How does an antibody grip a surface crowded with charges of both signs? Every charged group it covers gives up water and needs a partner in return. Our target, a pyridoxamine 5'-phosphate oxidase family protein from Haloferacales, poses this problem with a helix of mixed charge, an acidic loop and a nearby strand. The binder is an antibody Fv. All structures and binding effects here come from computer modelling, and none has been measured.

Target sequence: MTFELSDFPYTYTIGMTDRERDEKLSAESVGVLGLAAENTAYCVPVGYHYGDDRLIIRLLFGPQSKKRGYLDKTETAMFVVYGHEGPRDSWSIIVRGSLTRIPDSTFSIAECRSMFGPVRLFGENVDEATVELYELQPTSIVGRRT

Starting VH and VL: VH: EVQLVQSGAEVKKPGASVKVSCKASGYNIANFAIYWVRQAPGQGLEWIGEIEPRTGQTNFNEKFKSRATLTVDTSTSTAYLELSSLRSEDTAVYYCARNWRLRYWGQGTLVTVSS VL: DIQMTQSPSSLSASVGDRVTITCKASQNIGDELAWFQQKPGKAPKGLIYSAYKLRSGVPSRFSGSGSGTDFTLTISSLQPEDFATYYCQQHHSSTLTFGQGTKVEIK

Backbone model:
Amino acid sequence: MTFELSDFPYTYTIGMTDRERDEKLSAESVGVLGLAAENTAYCVPVGYHYGDDRLIIRLLFGPQSKKRGYLDKTETAMFVVYGHEGPRDSWSIIVRGSLTRIPDSTFSIAECRSMFGPVRLFGENVDEATVELYELQPTSIVGRRT
Amino acid sequence: EVQLVQSGAEVKKPGASVKVSCKASGYNIANFAIYWVRQAPGQGLEWIGEIEPRTGQTNFNEKFKSRATLTVDTSTSTAYLELSSLRSEDTAVYYCARNWRLRYWGQGTLVTVSS
Amino acid sequence: DIQMTQSPSSLSASVGDRVTITCKASQNIGDELAWFQQKPGKAPKGLIYSAYKLRSGVPSRFSGSGSGTDFTLTISSLQPEDFATYYCQQHHSSTLTFGQGTKVEIK
């Protein structure tokens, strides 16, 4: 038995303008970062800041962080922000690109606090975790909406 | 490093057309809209229009809508402004800029329209 | 079109002075206003976006304030490199417009 597309309700999307993408990225604060190593994907929700045309991602590393291993091997990362507020009110933005570590001295502590919300921890020992900032330099940014 | 490099200065007669190029490097030109702004000698800044590279969709200042054409060639990473039916008051420096917040600007292209 | 009117058209100041430039919109534009600096022979450079947010790499002596129709750019202690022309720009409507500019000259 084979499903037909007409067996399901559907709606079309349209491409976002540059302004629409910028506004959505600027308004949100959390997205999903996709990393890859040796044909294995690793996805994690992360806090981010988008301002002044820069996409800055805050990464938390524990002592045995799987994230660091994937980060070191990932050539092209994926970053996804999306929203769904109703059946005909949804959008997504997909960014592909490379991650470059931002030197720790680039932003003051005050600047970092203004850029991000609180770190979300699941039982990690605060004294053993580290925070690093990365800029995602896009090779593509594609946004769609209903 | 994001750079927008524009074509060189042009001298034109009234009634002619000019085509100014804007070559993007350091990013994928398809990712952001390209805006065009001009500045007549001793005057302020005037927005001409913008183009969304992925769709070709444009938006223009009504003043220029009948005479301006915006295009982007993503394969060469180059945006173009063509302005036709030139008049002496079109003498200005023409700038391209990246996205609606106008963060990155080209160096400008002087277009002189004289008899 | 939304008209943007800057005051003053020009001013003279000394290094170390506090400088204030105002911009008035012909209608309510919320916080959808940017400030630009331009030096002779150069392209404009963005300083402030969203009325008060400082662009990266811009010195903290620059600040912006205001909403609605009345906006202010402040330079808390003028430096030699700050002698330039300053423009406000609104992006509330689909038609972008700039103020006429304020030239800041050395006294």
């Amino acid at each position: 038995m084979t499903f037909e597309l007409s067996d399901f309700p559907y709606t079309y999307t349209i491409g976002m303008t540059d302004r629409e993408r910028d506004e959505k990225l600027s308004a949100e604060s959390v997205g999903v970062l996709g990393l890859a190593a040796e044909n294995t994907a690793y996805c994690v929700p992360v806090g981010y800041h988008y301002g002044d045309d820069r996409l800055i991602i805050r990464l938390l590393f524990g002592p045995q962080s799987k994230k660091r291993g994937y980060l070191d091997k990932t050539e092209t990362a994926m970053f996804v922000v999306y929203g769904h507020e109703g059946p005909r009110d949804s959008w997504s933005i997909i960014v592909r690109g490379s991650l470059t570590r931002i030197p720790d001295s680039t932003f003051s502590i005050a600047e970092c606090r203004s850029m991000f919300g609180p770190v979300r921890l699941f039982g990690e020992n605060v004294d053993e975790a580290t925070v690093e900032l990365y800029e995602l330099q896009p090779t593509s940014i594609v946004g769609r909406r209903t | 490093e994001v750079q927008l490099v524009q074509s060189g200065a042009e001298v034109k007669k009234p009634g002619a057309s000019v085509k100014v190029s804007c070559k993007a490097s350091g990013y994928n030109i398809a990712n952001f809209a390209i805006y065009w702004v001009r500045q007549a000698p001793g005057q302020g800044l005037e927005w001409i229009g913008e183009i969304e590279p992925r769709t070709g969709q444009t938006n223009f200042n009504e003043k220029f809508k009948s005479r301006a054409t915006l295009t982007v060639d993503t394969s060469t990473s180059t945006a173009y402004l063509e302005l036709s039916s030139l008049r002496s008051e079109d003498t200005a420096v023409y700038y391209c800029a990246r996205n609606w917040r106008l963060r990155y600007w080209g160096q400008g292209t002087l277009v002189t329209v004289s008899s | 079109d939304i008209q943007m009117t800057q005051s003053p058209s020009s001013l003279s100041a000394s290094v170390g002075d506090r400088v204030t430039i105002t911009c008035k919109a012909s209608q309510n534009i919320g916080d959808e206003l940017a400030w630009f600096q331009q030096k002779p022979g150069k392209a404009p450079k963005g300083l402030i976006y969203s009325a008060y947010k400082l662009r990266s790499g811009v010195p903290s002596r620059f600040s912006g304030s205001g909403s609605g129709t009345d906006f202010t750019l402040t330079i808390s202690s003028l430096q030699p490199e700050d002698f330039a022309t300053y423009y406000c720009q609104q992006h509330h409507s689909s038609t972008l417009t700039f103020g006429q500019g304020t030239k800041v000259e050395i006294k």

Numbering is sequential along each chain, and binder residues are marked VH or VL. Initially, the VH loops meet the target helix from D18 to D22 and the target strand around I141, while VH and VL together address the target loop carrying D52 and D53. Each mutant is built on the best design so far, the incumbent, and judged against it.

We begin with VH F32->N in CDR-H1. The predicted binding verdict: about steady. Phenylalanine rests against target D18 and I141, whereas asparagine gives up that packing and hydrogen-bonds to D18. Hydrogen bonds also appear from VH W100 to target D22 and from VL Y49 to the backbone of target D52. The polar gains plausibly offset the lost packing, and the starting design remains the incumbent.

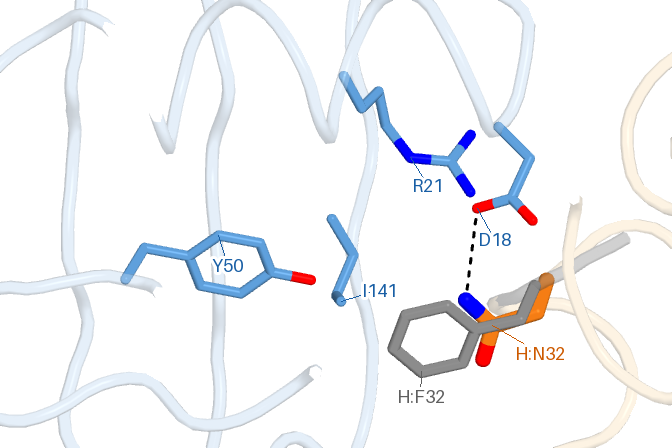
VH F32->N, with the old side chain in gray, the new one in orange, and target D18, R21, Y50 and I141 in blue. Throughout, dashed lines are the polar contacts of just the one model drawn; a bond that most other predictions lack is treated as absent in the text.

Benchmarked against the incumbent, the CDR-H3 mutant VH W100->P ranks far lower for predicted binding. Tryptophan lies against target R19 and D22 on the helix. With proline, the model finds no reliable arrangement, so there are no new contacts to read. Proline removes a broad ring and restricts the backbone, and either effect could be responsible. Tryptophan stays.

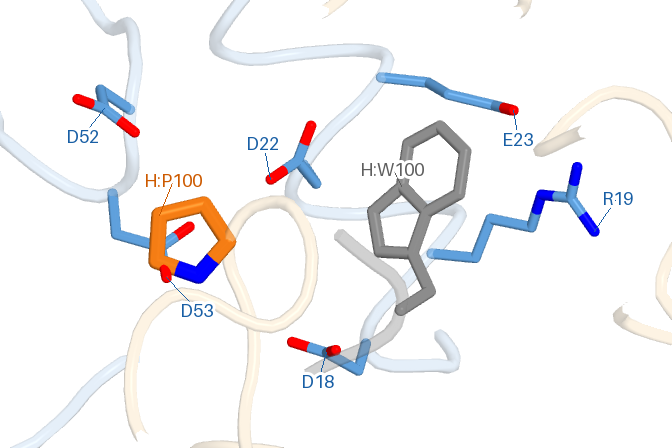
VH W100->P, overlaid on the earlier design's pose, near target D18, R19 and D22.

Relative to the incumbent, VH F32->Y makes the modelled interaction stronger. This CDR-H1 ring keeps its contact with target I141, though it no longer lies against target D18. Tyrosine adds a hydroxyl to the flat ring, which may suit such polar surroundings. No hydrogen bond from that hydroxyl is seen, however, so the contacts do not explain the gain. This mutant becomes the incumbent.

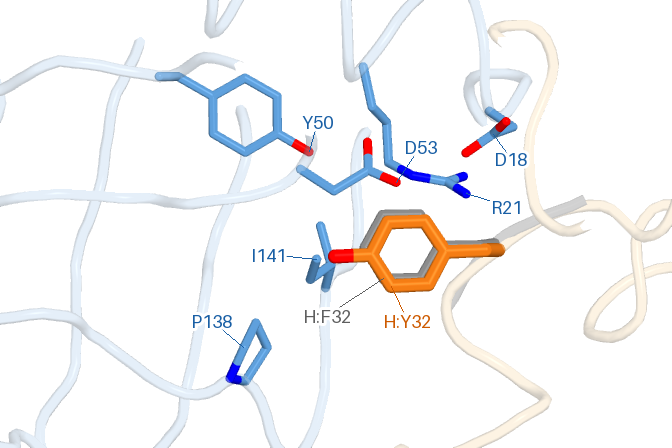
VH F32->Y among target D18, R21, Y50, D53, P138 and I141.

For VH N99->H in CDR-H3, the computed binding verdict is much worse. Asparagine hydrogen-bonds to target D53, while the histidine mutant cannot be placed with confidence. Histidine can also donate a hydrogen bond, but its ring is bulkier and holds its donors differently, so it may not fit here. The substitution is dropped.

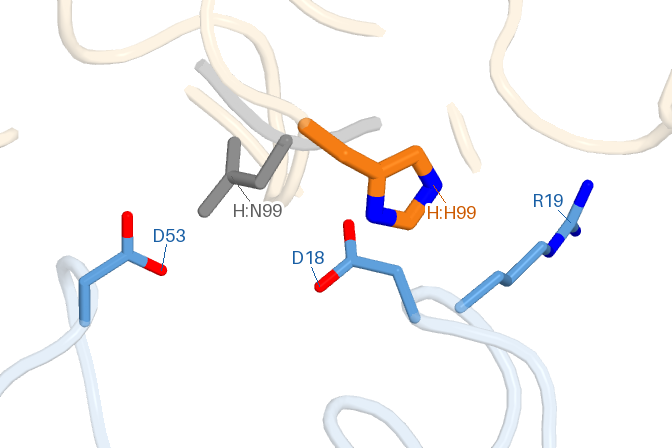
VH N99->H, overlaid on the earlier design's pose, with target D18, R19 and D53.

Set against the incumbent, VH N31->S in CDR-H1 ranks lower for predicted binding. Serine preserves the hydrogen bond from its own backbone to target R21, the hydrogen bond to the backbone of target I141, and the contact with target S140. It loses asparagine's packing against I141.

The neighbours adjust too. VH N28 now bonds to target T139 backbone to backbone and touches S140, and VH A33 gains a backbone hydrogen bond to target D18. Meanwhile, VH E52 loses its packing against D18 and its salt bridge to target R21. The shorter side chain apparently costs more than these adjustments repay, and asparagine stays.

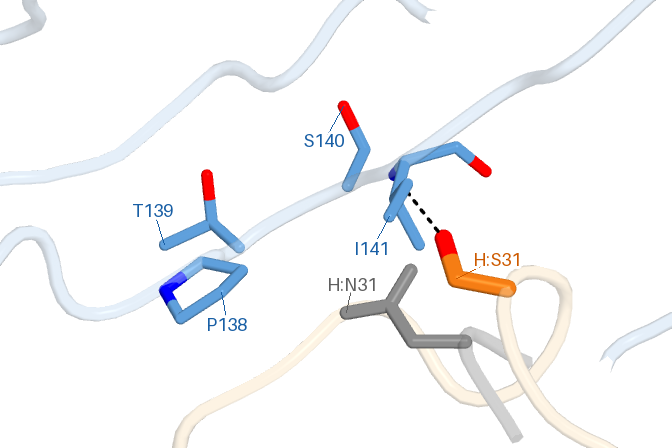
VH N31->S beside target P138, T139, S140 and I141.

Compared with the incumbent, VH E52->Y in CDR-H2 makes the predicted interaction far weaker. Glutamate sits against target T17 and D18, hydrogen-bonds to the D18 backbone and pairs with target R21. The tyrosine mutant yields no trustworthy geometry. A carboxylate suits both an exposed backbone NH and a nearby arginine, and a large neutral ring probably cannot fill that role. Glutamate is kept.

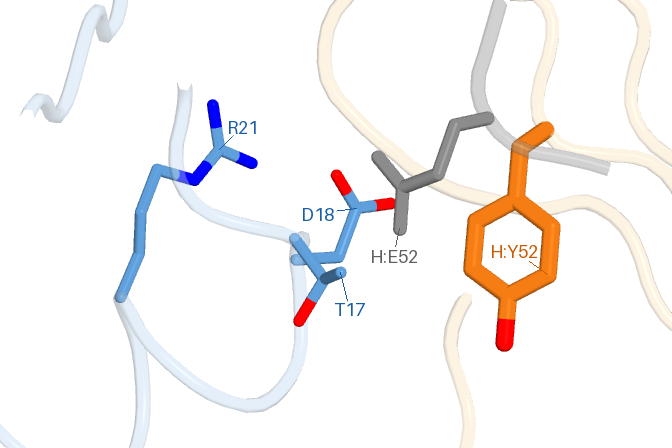
VH E52->Y with target T17, D18 and R21.

Next comes VH N99->Q in CDR-H3, and the verdict on predicted binding is sharply worse. Glutamine retains the amide that asparagine offers to target D53, but carries it one methylene farther out, and the model cannot settle on a bound arrangement. Together with the histidine result, this suggests that the position needs a compact side chain with the proper reach. The incumbent stands.

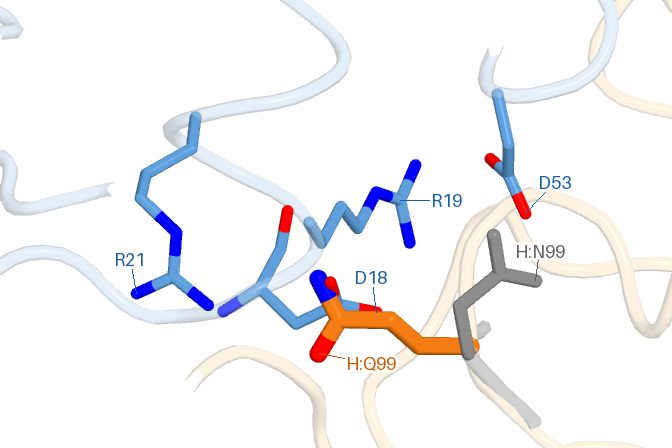
VH N99->Q, overlaid on the earlier design's pose, with target D18, R19, R21 and D53.

Benchmarked against the incumbent, VH R101->K in CDR-H3 ranks higher for computed binding. Arginine leans on target D22 and forms a salt bridge with it. Lysine gives up the packing but pairs with both target D22 and D53, linking the helix to the acidic loop. Its compact ammonium group may sit more easily between these carboxylates.

Other shifts could contribute. The VH A33 backbone bonds to target D18, and VH R54 bonds to the backbone of target I141 and touches V142. In exchange, VH W100 loses a backbone hydrogen bond to target D18, and VH R103 stops packing against target D53. Lysine is carried forward alongside VH Y32.

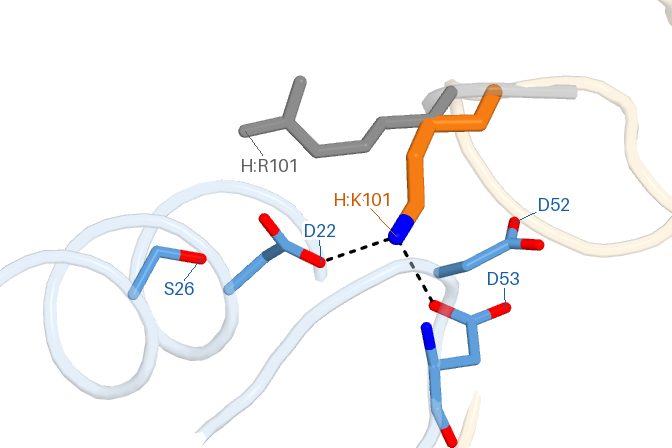
VH R101->K with target D22, S26, D52 and D53.

Relative to this new incumbent, VH K101->Y makes the expected interaction far weaker. Tyrosine hydrogen-bonds to target D22 and the D52 backbone, and spreads over target D22, G51, D52 and D53, but lysine's salt bridges are gone. VH R103 also ends up near the like-charged target R54, while VH R54 loses contact with target V142 and VH W100 with target D18. Covering carboxylates without a countercharge is probably costly, however extensive the contact looks. Lysine stays.

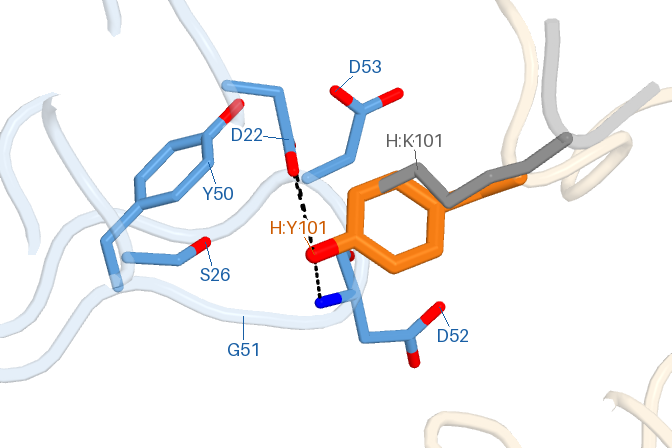
VH K101->Y with target D22, G51, D52 and D53.

For VL R55->F in CDR-L2, the modelled binding verdict is roughly unchanged. A salt bridge to target D52 gives way to ring packing against the same residue, and VH E52 loses its salt bridge to target R21. Charge may matter less here because VH R103 also serves target D52. With no clear gain, the incumbent keeps arginine.

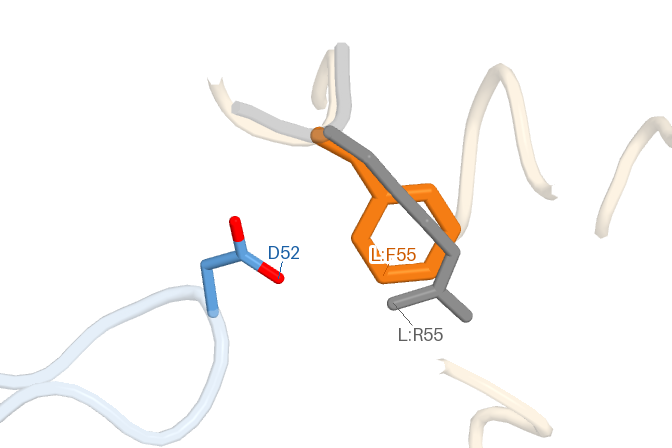
VL R55->F beside target D52.

Tried again on the present incumbent, VH W100->P ranks far lower for predicted binding. This time we can inspect the contacts. Tryptophan covers target D18, R19 and D22, whereas proline touches only target D53. The losses spread beyond CDR-H3: VH A33 stops packing against target D18, VH E52 loses its salt bridge to target R21, and VH R54 loses its bond to the backbone of target I141. Tryptophan seems to help seat the neighbouring loops, and it is retained.

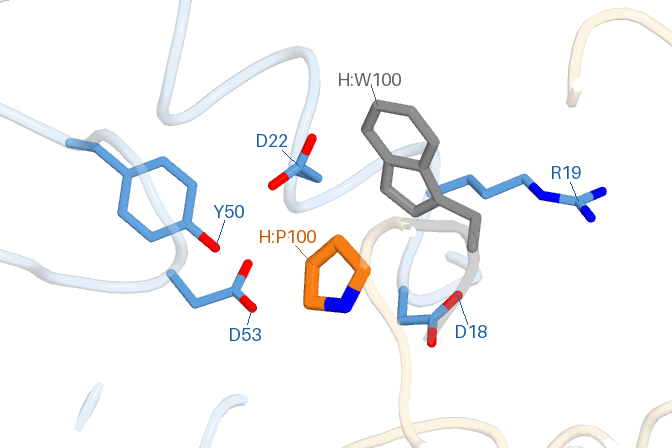
VH W100->P with target D18, R19, D22, Y50 and D53.

Relative to the incumbent, VH A33->V in CDR-H1 weakens the computed interaction. Both residues touch target D18 and hydrogen-bond to it through their backbone, so the differences lie elsewhere. VH Y32 leaves target I141, VH E52 loses its hold on target T17 and the D18 backbone, and VH R54 approaches the like-charged target R21. A new hydrogen bond from VH W100 to target D22 does not make up the difference. Valine's branch probably crowds a snug spot, and alanine stays.

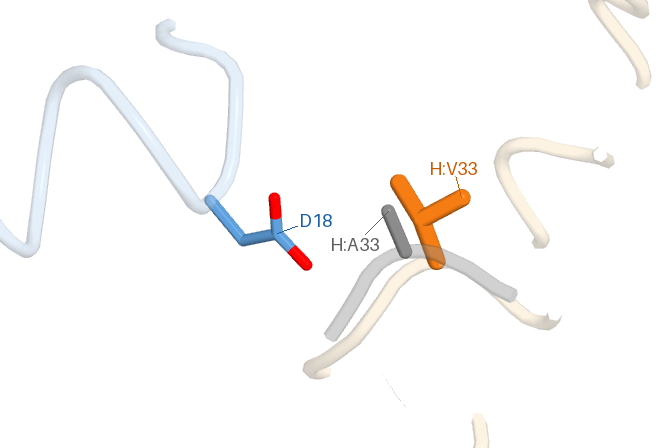
VH A33->V beside target D18.

For VH Y32->L, also in CDR-H1, the predicted binding verdict is much worse. In the current incumbent, tyrosine lies against both target D18 and I141, while the leucine mutant has no dependable placement. Recall that asparagine matched phenylalanine, although in an earlier background. The position may accept a flat ring or a small polar amide more readily than a branched aliphatic group. Tyrosine is kept.

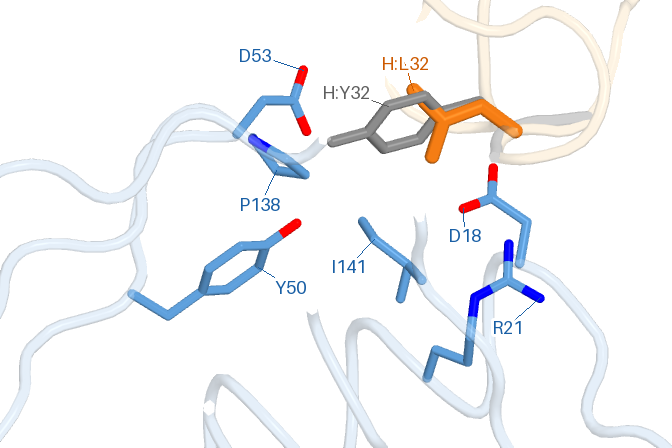
VH Y32->L among target D18, R21, Y50, D53, P138 and I141.

Benchmarked against the incumbent, VH R54->Q in CDR-H2 ranks higher for predicted binding. Glutamine keeps the hydrogen bond to the backbone of target I141 and gives up contact with V142. VH Y32 now reaches target D53, and VH T55 meets target G15. VL E32 loses both a salt bridge to target R19 and an unfavorable approach to target E23, while VL S56 loses its backbone bond to target D52. A neutral group may be more comfortable near target R21, though so many shifts leave the cause uncertain. Glutamine is carried forward.

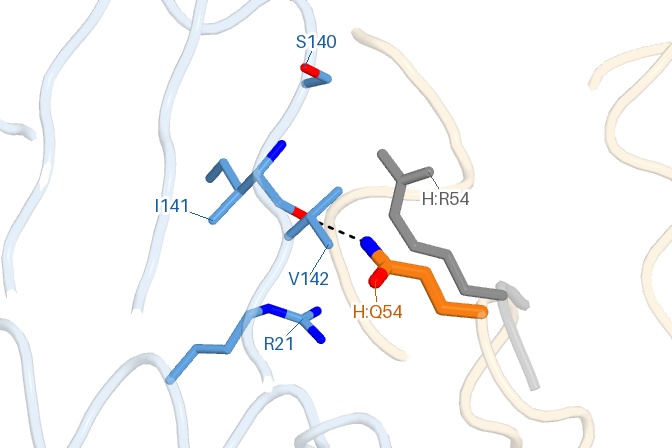
VH R54->Q with target R21, S140, I141 and V142.

The best design overall is VH F32->Y + VH R54->Q + VH R101->K, with VL unchanged. It ranks far above the start for predicted binding, and its interface is modelled with confidence.

Final VH and VL: VH: EVQLVQSGAEVKKPGASVKVSCKASGYNIANYAIYWVRQAPGQGLEWIGEIEPQTGQTNFNEKFKSRATLTVDTSTSTAYLELSSLRSEDTAVYYCARNWKLRYWGQGTLVTVSS VL: DIQMTQSPSSLSASVGDRVTITCKASQNIGDELAWFQQKPGKAPKGLIYSAYKLRSGVPSRFSGSGSGTDFTLTISSLQPEDFATYYCQQHHSSTLTFGQGTKVEIK

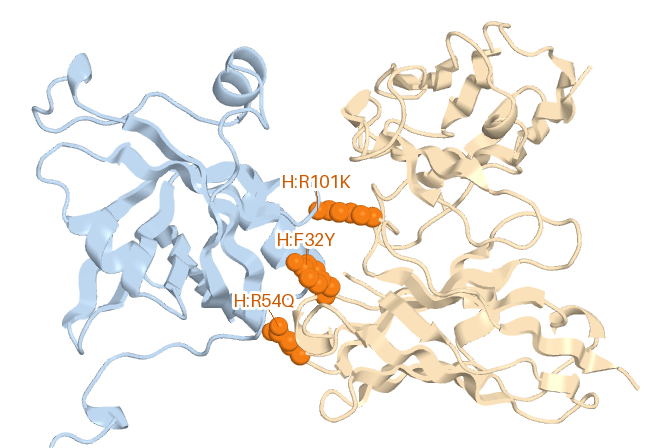
The whole final complex, with the target in pale blue, the binder in pale orange, and the side chains that differ from the start as orange spheres.

What does this target want from a binder? At the acidic patch, the predictions favor a positive charge between target D22 and D53, with lysine the best of those tried at VH 101, and the short amide of VH N99 beside it. VH R98 and R103 supply further salt bridges, though neither is varied here, while the charge at VL 55 appears dispensable. On the helix, they favor the broad ring of VH W100, a small alanine at VH 33, and the carboxylate of VH E52 facing target R21. Along the strand, they favor asparagine at VH 31, tyrosine at VH 32 and neutral glutamine at VH 54.

The choices they disfavor are proline at VH 100, larger side chains at VH 33 or 99, serine at VH 31, leucine at VH 32, and tyrosine in place of the charges at VH 52 or 101.